# Designing a nanobody against a Lysobacter DUF7674 family protein

The target is a DUF7674 family protein from Lysobacter, possibly a single domain of it.

Target sequence: MNYDQAAMELASRVRRRFPEEASRTDLWLEERGSADLPQSGYLWIEAFAGRVTDAVRDRRSANVIELTGFFAVEYREGSAAVQHIIDVAFAENILFGIDADARRWAWPHIATAIRQLYAGIWGVPRP

Starting nanobody, numbered sequentially rather than by an antibody scheme: QVQLQESGGGLVQPGGSLRLSCAASGTISEIYSTGWYRQAPGKERELVASIKSFMGIQYAESVEGRFTISRDNVKNTLYLQMNSLKPEDTAMYYCRDSEGNSWGQGTQVTVSS

Predicted complex (target, then binder):
């Protein structure tokens, strides 16, 4: 249906829950020229997945649990459009550019619903 | 709604190369997250490669080092250069606009042993 509307509304809820991570996401996008592009909730959620990636690189398990747990709840309670956005914008990208050891470390800290989405795209990280 | 049209598939011998193209059209010409998927007979559709405007490029392990995804923003076209093709690469290949959940109709790649 209207994926852009769903993504913008999801982004608003994420900003309210994680204002510091949201600010870092805004800065990350701004540094890459986002001001020259149409507003996109999808792009914002995709970029926000990088905050999980950052936490994984730093071995910050509490942040991985909190971030992926929030999206797991949103997925379970969301519309089909919200579920799609979480799948392809967030879950697909939370381990972007992460080496094998870090992926294995992260796996048990990622909320189950998000792990399942990730595995459906990329498979389970190998031992 | 973005409309997608794949081309460039065909029959090729193992070790050969093909270049797939995906022309994008419709109401949105800027696509932030796109990718190539494939589906072999009797199997689930799987992600092969994705390109994201700010995140970069990811490949499935089965194709890394052999396939290259690229994008021409002037032509609004996504490409998949496939080298060192193997019989297990035989599949229908689809491009996708991930945000809009739009798919092309597919182009067949057949690698004969």
């Amino acid at each position: 249906m209207n994926y852009d509307q769903a993504a913008m509304e999801l982004a608003s809820r994420v900003r309210r829950r994680f204002p510091e991570e949201a600010s870092r996401t805004d800065l990350w996008l701004e540094e890459r020229g986002s001001a020259d592009l149409p507003q996109s909730g999808y792009l914002w959620i995709e970029a926000f997945a990088g905050r999980v990636t950052d936490a994984v690189r730093d071995r910050r398990s509490a942040n991985v649990i909190e971030l992926t747990g929030f999206f797991a709840v949103e997925y379970r309670e969301g519309s089909a459009a919200v579920q799609h956005i979480i799948d392809v914008a967030f879950a697909e990208n939370i381990l972007f550019g992460i080496d094998a050891d870090a992926r294995r470390w992260a796996w048990p800290h990622i909320a189950t619903a998000i792990r399942q989405l990730y595995a459906g795209i990329w498979g389970v990280p190998r031992p | 709604q973005v409309q997608l049209q794949e081309s460039g598939g065909g029959l090729v011998q193992p070790g050969g190369s093909l270049r797939l193209s995906c022309a994008a059209s419709g109401t949105i010409s800027e696509i932030y997250s796109t990718g190539w998927y494939r589906q072999a007979p009797g199997k689930e559709r799987e992600l092969v490669a994705s390109i994201k405007s700010f995140m970069g490029i990811q490949y499935a392990e089965s194709v890394e080092g052999r396939f290259t995804i690229s994008r021409d923003n002037v032509k609004n076209t996504l490409y998949l250069q496939m080298n060192s093709l193997k019989p297990e690469d035989t599949a229908m290949y689809y491009c996708r606009d991930s945000e809009g959940n739009s798919w092309g109709q597919g182009t067949q790649v057949t690698v004969s042993s």

All structures and binding effects here are computed, not measured, and may be mistaken.

## 1. K52T and F54Y

Q: The binder's K52 forms salt bridges with target E46 and E92, while F54 rests against target W28, L29, R32, L37 and L43. Are K52T and F54Y bad news for binding?

A: Yes, predicted binding falls below the starting design's. Y54 keeps most of its neighbours, but the short, uncharged T52 loses both salt bridges, which is the likelier cost.

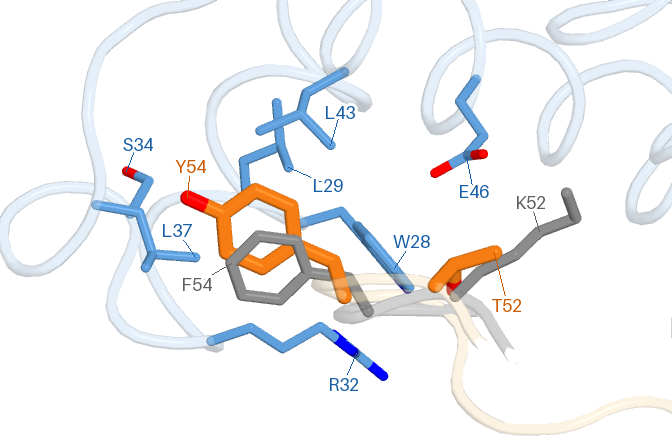
F54Y and K52T near target W28, L37 and E46, with old side chains gray, new ones orange and target residues blue. In every panel, a dashed line is a polar contact in that particular model; the description keeps to bonds found in a majority of the models.

## 2. I57L, R96S and E99F

Q: Binder I57 grazes target F96, and binder R96 grazes target H84 and V88. E99 lies against target Y42, near the similarly charged D4. Is binding preserved with I57L, R96S and E99F?

A: No, it is predicted to drop sharply. No reliable bound arrangement emerges, so contacts cannot identify the cause.

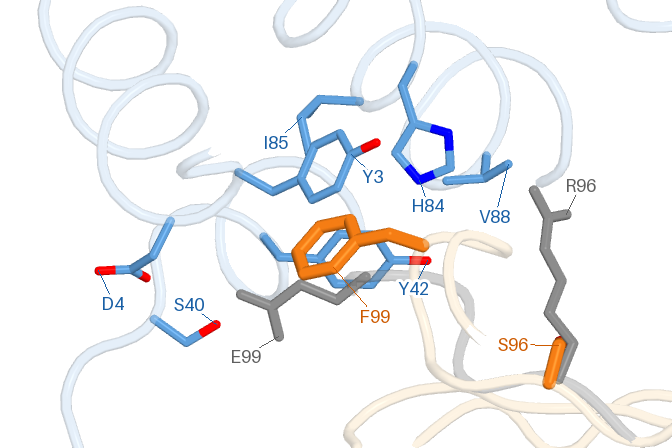
E99F and R96S overlaid on the earlier design's pose, near target D4, Y42 and H84.

## 3. S33Y, F54W and Y59F

Q: The binder's S33 hydrogen-bonds to target Y42, F54 sits by target W28 and L37, and Y59 brushes target W122. Does binding get worse or better with S33Y, F54W and Y59F?

A: Much worse, by prediction, and the binder's placement becomes uncertain. The larger rings at 33 and 54 may crowd the interface.

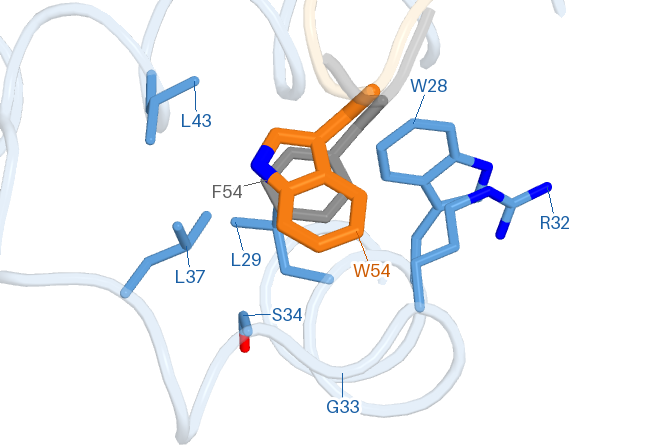
F54W beside target W28, L29, L37 and L43.

## 4. R96M and E99I

Q: Binder R96 just reaches target H84 and V88, and E99 leans on target Y42. Is replacing both charges through R96M and E99I bad news?

A: Yes, very bad news for modelled binding, with no dependable pose. Candidate 2 also changed both positions, so at least one seems to matter.

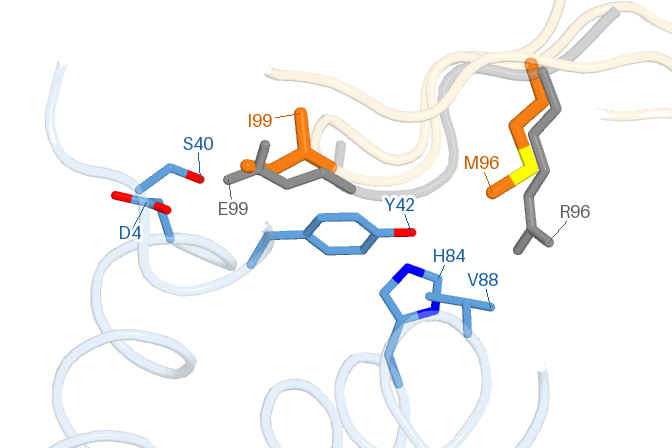
E99I and R96M near target D4, Y42, H84 and V88.

## 5. I57L and N101S

Q: Binder I57 skims target F96, while N101 hydrogen-bonds to target Y3 and touches H84. Does binding survive I57L and N101S?

A: It is predicted to weaken. L57 behaves much like isoleucine, but S101 loses the hydrogen bond and the H84 contact, perhaps because serine is too short.

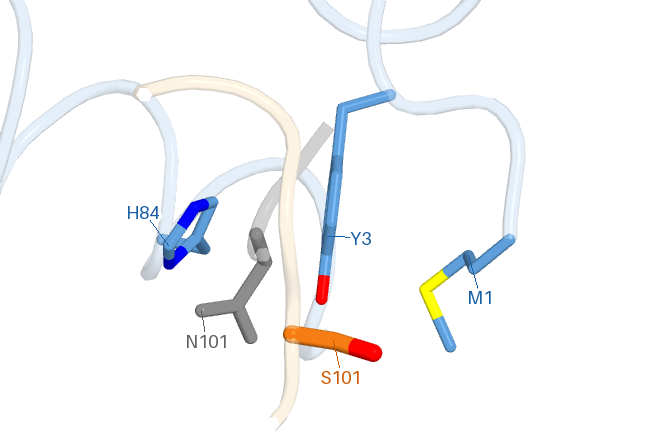
N101S beside target Y3 and H84.

## 6. M55I and G100Y

Q: The binder's M55 contacts target W28, E46 and F96, and G100 hardly reaches target Y3. Which way does binding move with M55I and G100Y?

A: Predicted binding improves greatly, and both swaps enter the running best. I55 trades target W28 for N93, while Y100 only brushes target Y3 and D4. Binder S50, K52 and Q58 gain hydrogen bonds to target E92, the V88 backbone and N93, respectively. The branched isoleucine may seat CDR2 better, though neither swap is tested alone.

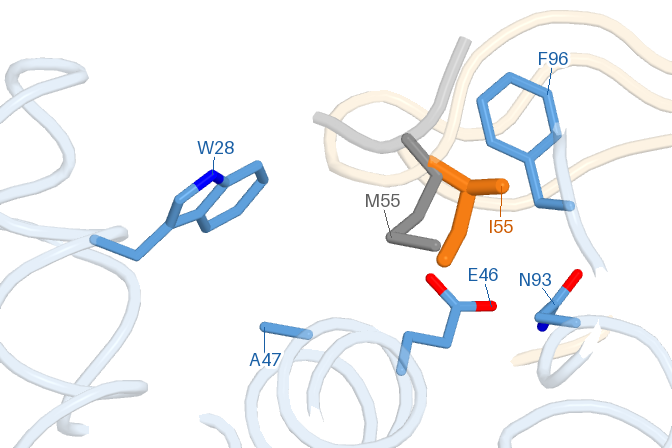
M55I among target W28, E46, N93 and F96.

## 7. I57N and Y100W

Q: Binder I57 lightly touches target F96, as Y100 does target Y3 and D4. Are I57N and Y100W bad news?

A: Yes, modelled binding falls far below the running best. W100 misses D4, binder K52 loses its bond to the target's V88 backbone, and binder E61 loses a salt bridge to target R126. These peripheral swaps may shift the whole binder.

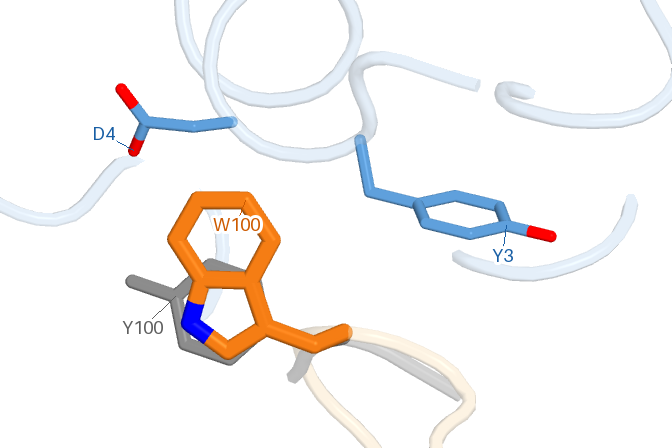
Y100W next to target Y3 and D4.

## 8. S33T and N101T

Q: The binder's S33 now hydrogen-bonds to target Y42 and E46, and N101 to target Y3. Is binding preserved with S33T and N101T?

A: No, the prediction is far poorer and offers no trustworthy pose. Threonine is polar too, but its branch may fit badly at either site.

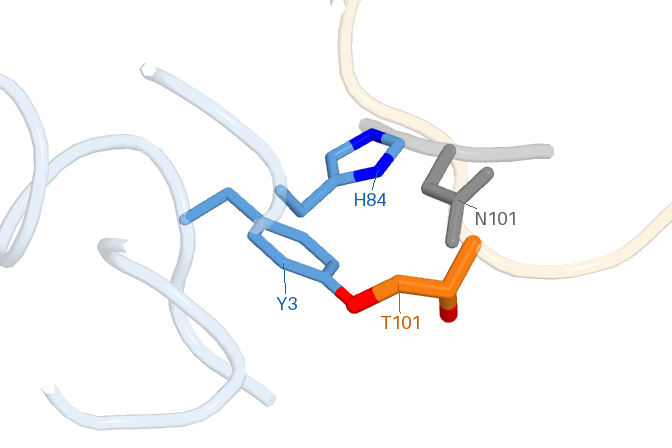
N101T near target Y3 and H84.

## 9. I31L, F54Y and S98K

Q: Binder I31 has no lasting target contact, and F54 meets target W28, L29, S34 and L37. S98 touches target V88 and bonds to H84 through a backbone hydrogen bond. Do I31L, F54Y and S98K make binding worse or better?

A: Better, as computed, and all three join the running best. K98 keeps serine's contacts and adds a salt bridge to target E92, Y54 adds target L43, and L31 stays clear. Binder K52 loses its bridge to target E46 but bonds to N93, while Y100 bonds to target D4. The new charge pair plausibly helps, though the credit cannot be separated.

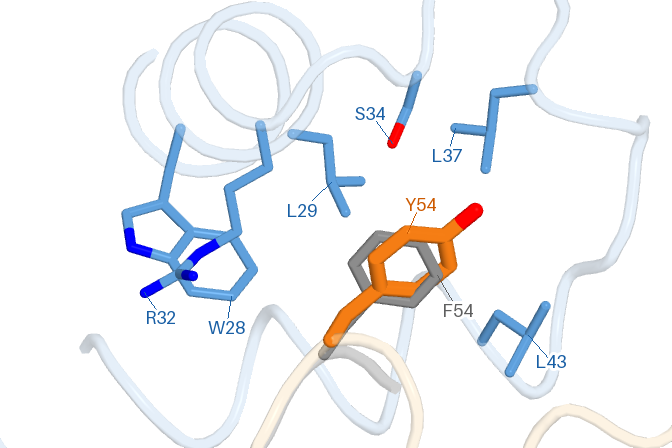
F54Y among target W28, L29, S34, L37 and L43.

## 10. Y54K and E99T

Q: Binder Y54 covers the target patch around W28 and L37, while E99 hydrogen-bonds to target S40 and rests on Y42. Are Y54K and E99T bad news?

A: Neither good nor bad: predicted binding is about level, and the running best stays. K54 loses target L29 and L43 but keeps W28, S34 and L37 and bonds to the target's R32 backbone. T99 keeps only Y42, but removes the like charge near target D4. Gains and losses may cancel.

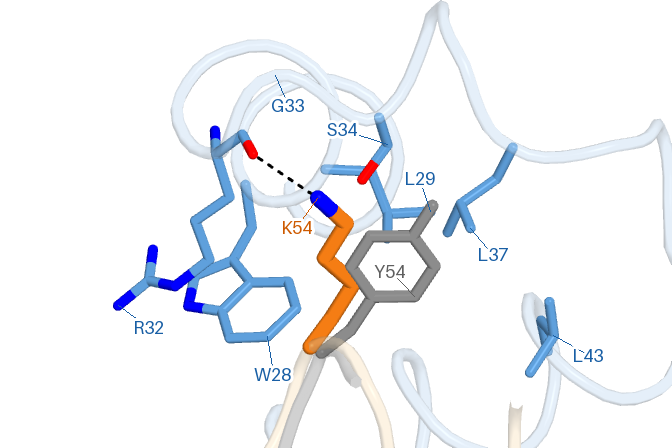
Y54K beside target W28, R32, S34 and L37.

## 11. K98R and N101S

Q: The binder's K98 pairs with target E92 and bonds to H84, while N101 bonds to target Y3. Does binding hold up with K98R and N101S?

A: No, a large decline is predicted. R98 bridges target D87 and E92 but loses the H84 bond, and S101 makes no stable contact. An extra salt bridge apparently cannot compensate for loosening CDR3 from Y3 and H84.

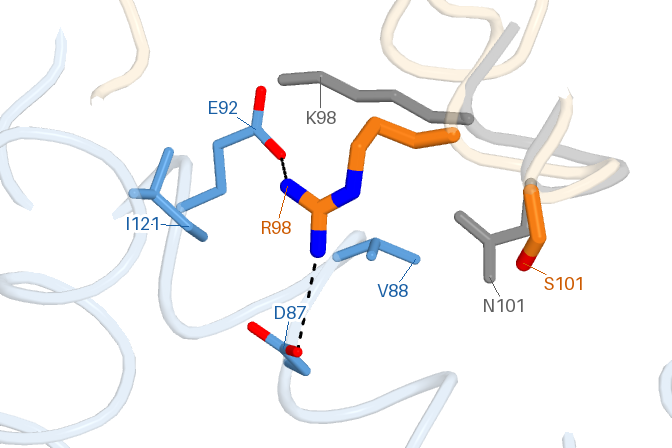
K98R and N101S, with the old binder overlaid on the new pose, near target D87, V88 and E92.

## 12. Q58K and K98I

Q: Binder Q58 lies against target F96 and W122, and K98 contacts target H84, V88 and E92. Is binding worse or better after Q58K and K98I?

A: Worse, according to the prediction. K58 keeps both aromatic neighbours and I98 keeps H84 and V88, but the E92 bridge disappears, as does binder N101's bond to target Y3. This suggests the charge at 98 is useful.

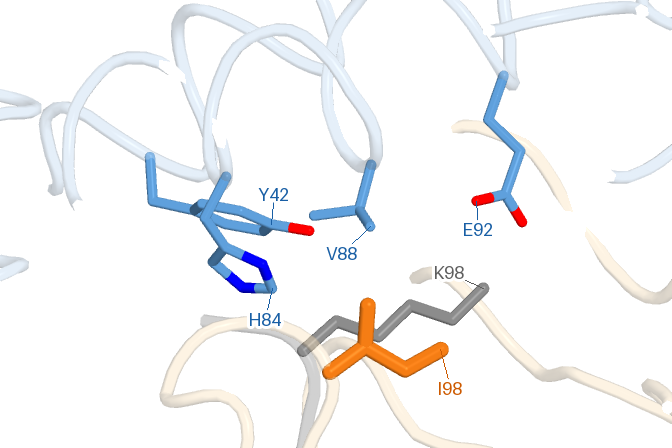
K98I near target H84, V88 and E92.

## 13. G56L and R96I

Q: Binder G56 only skims target F96, and binder R96 skims target H84 and V88. Do G56L and R96I spell trouble?

A: Yes, computed binding is much weaker. L56 settles against target F96, but binder K52 loses its bridge to target E92, and Y54 leaves target W28 and L29. Glycine may allow a loop shape that leucine resists, or binder R96 may have a structural role.

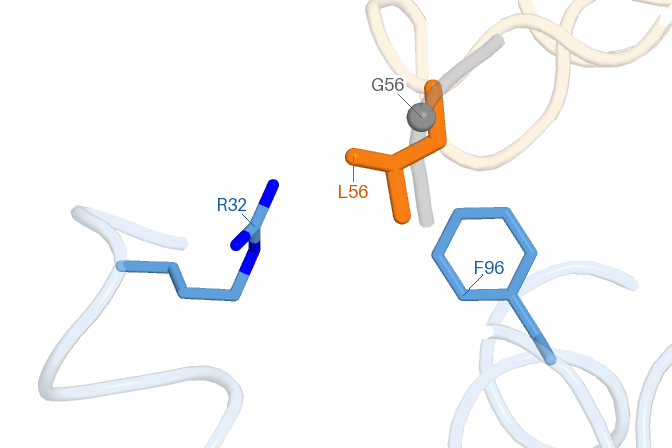
G56L near target R32 and F96.

## 14. S33T, G56D and E99D

Q: Binder S33 bonds to target E46, G56 grazes target F96, and E99 contacts target S40 and Y42. Is binding retained with S33T, G56D and E99D?

A: No, it is predicted to fall steeply, leaving no credible pose to explain why. S33T also featured in candidate 8, making it one suspect.

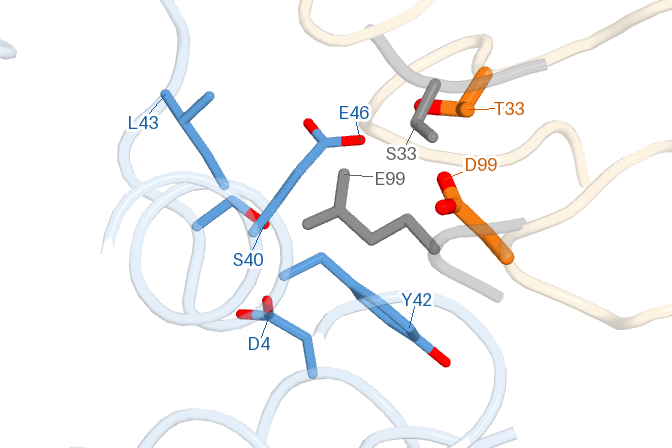
E99D and S33T near target D4, S40, Y42 and E46.

## 15. S33A and E99S

Q: The binder's S33 and E99 hydrogen-bond to target E46 and S40, respectively. Does shrinking them through S33A and E99S worsen or improve binding?

A: It worsens greatly in the model. Both new residues touch target Y42, but both hydrogen bonds vanish, and binder Y100 stops resting on target D4. Since candidate 10 tolerated losing the S40 bond, serine 33's hydroxyl may be the greater loss.

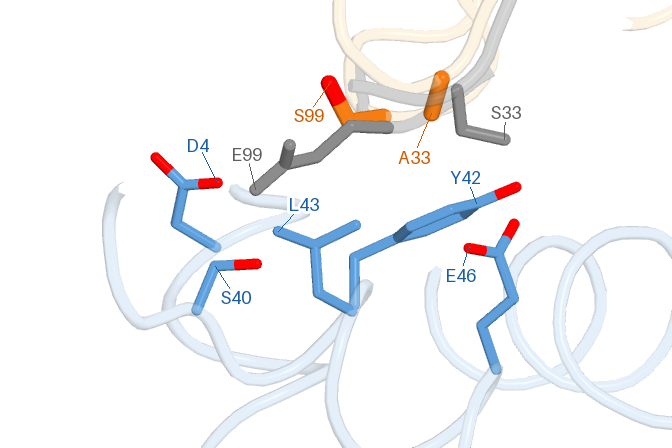
E99S and S33A near target S40, Y42 and E46.

## 16. I28L and S53L

Q: Neither I28 nor S53 of the binder touches the target consistently. Are I28L and S53L bad news?

A: No, they are good news for predicted binding, and both are kept. L53 rests against target P38, while L28 just grazes target D4. Added nonpolar contact with the proline is a plausible reason, though the swaps are not tested separately.

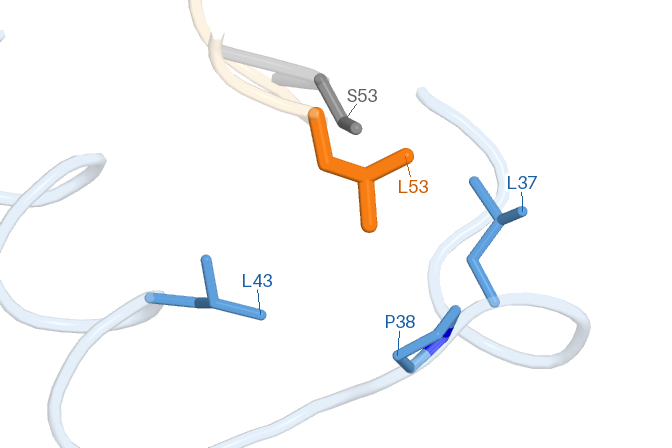
S53L beside target L37, P38 and L43.

## What the predictions favor

Candidate 16 is the overall best, predicted to bind far better than the start, with a confidently modelled interface. It carries I28L, I31L, S53L, F54Y, M55I, S98K and G100Y.

Final sequence: QVQLQESGGGLVQPGGSLRLSCAASGTLSELYSTGWYRQAPGKERELVASIKLYIGIQYAESVEGRFTISRDNVKNTLYLQMNSLKPEDTAMYYCRDKEYNSWGQGTQVTVSS

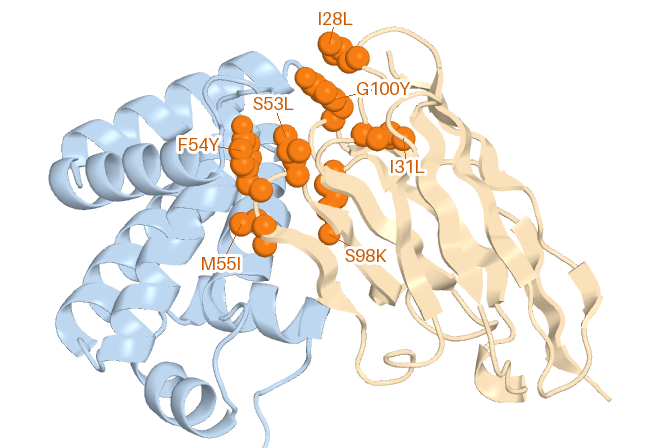
The final complex, with the target pale blue, the binder pale orange and side chains changed from the start as orange spheres.

The predictions favor nonpolar coverage: binder Y32 and L53 on target P38, I55 on target F96, and L47 on target I121 and W122, with Q58 also against W122. Binder position 54 needs to cover target W28 and L37, which tyrosine does, though lysine is tolerated alongside E99T.

They also favor lysines at binder 52 and 98 facing target E92, a small hydroxyl at 33 for target E46, tyrosine at 100 for target D4, and asparagine at 101 for target Y3 and H84.

Avoid removing those lysine charges or replacing binder S33, G56, R96 or N101: every candidate that does so has weaker predicted binding. Binder E99 is risky to change too, despite its like-charged neighbour. Because the swaps always come in groups, each single-position preference remains an inference.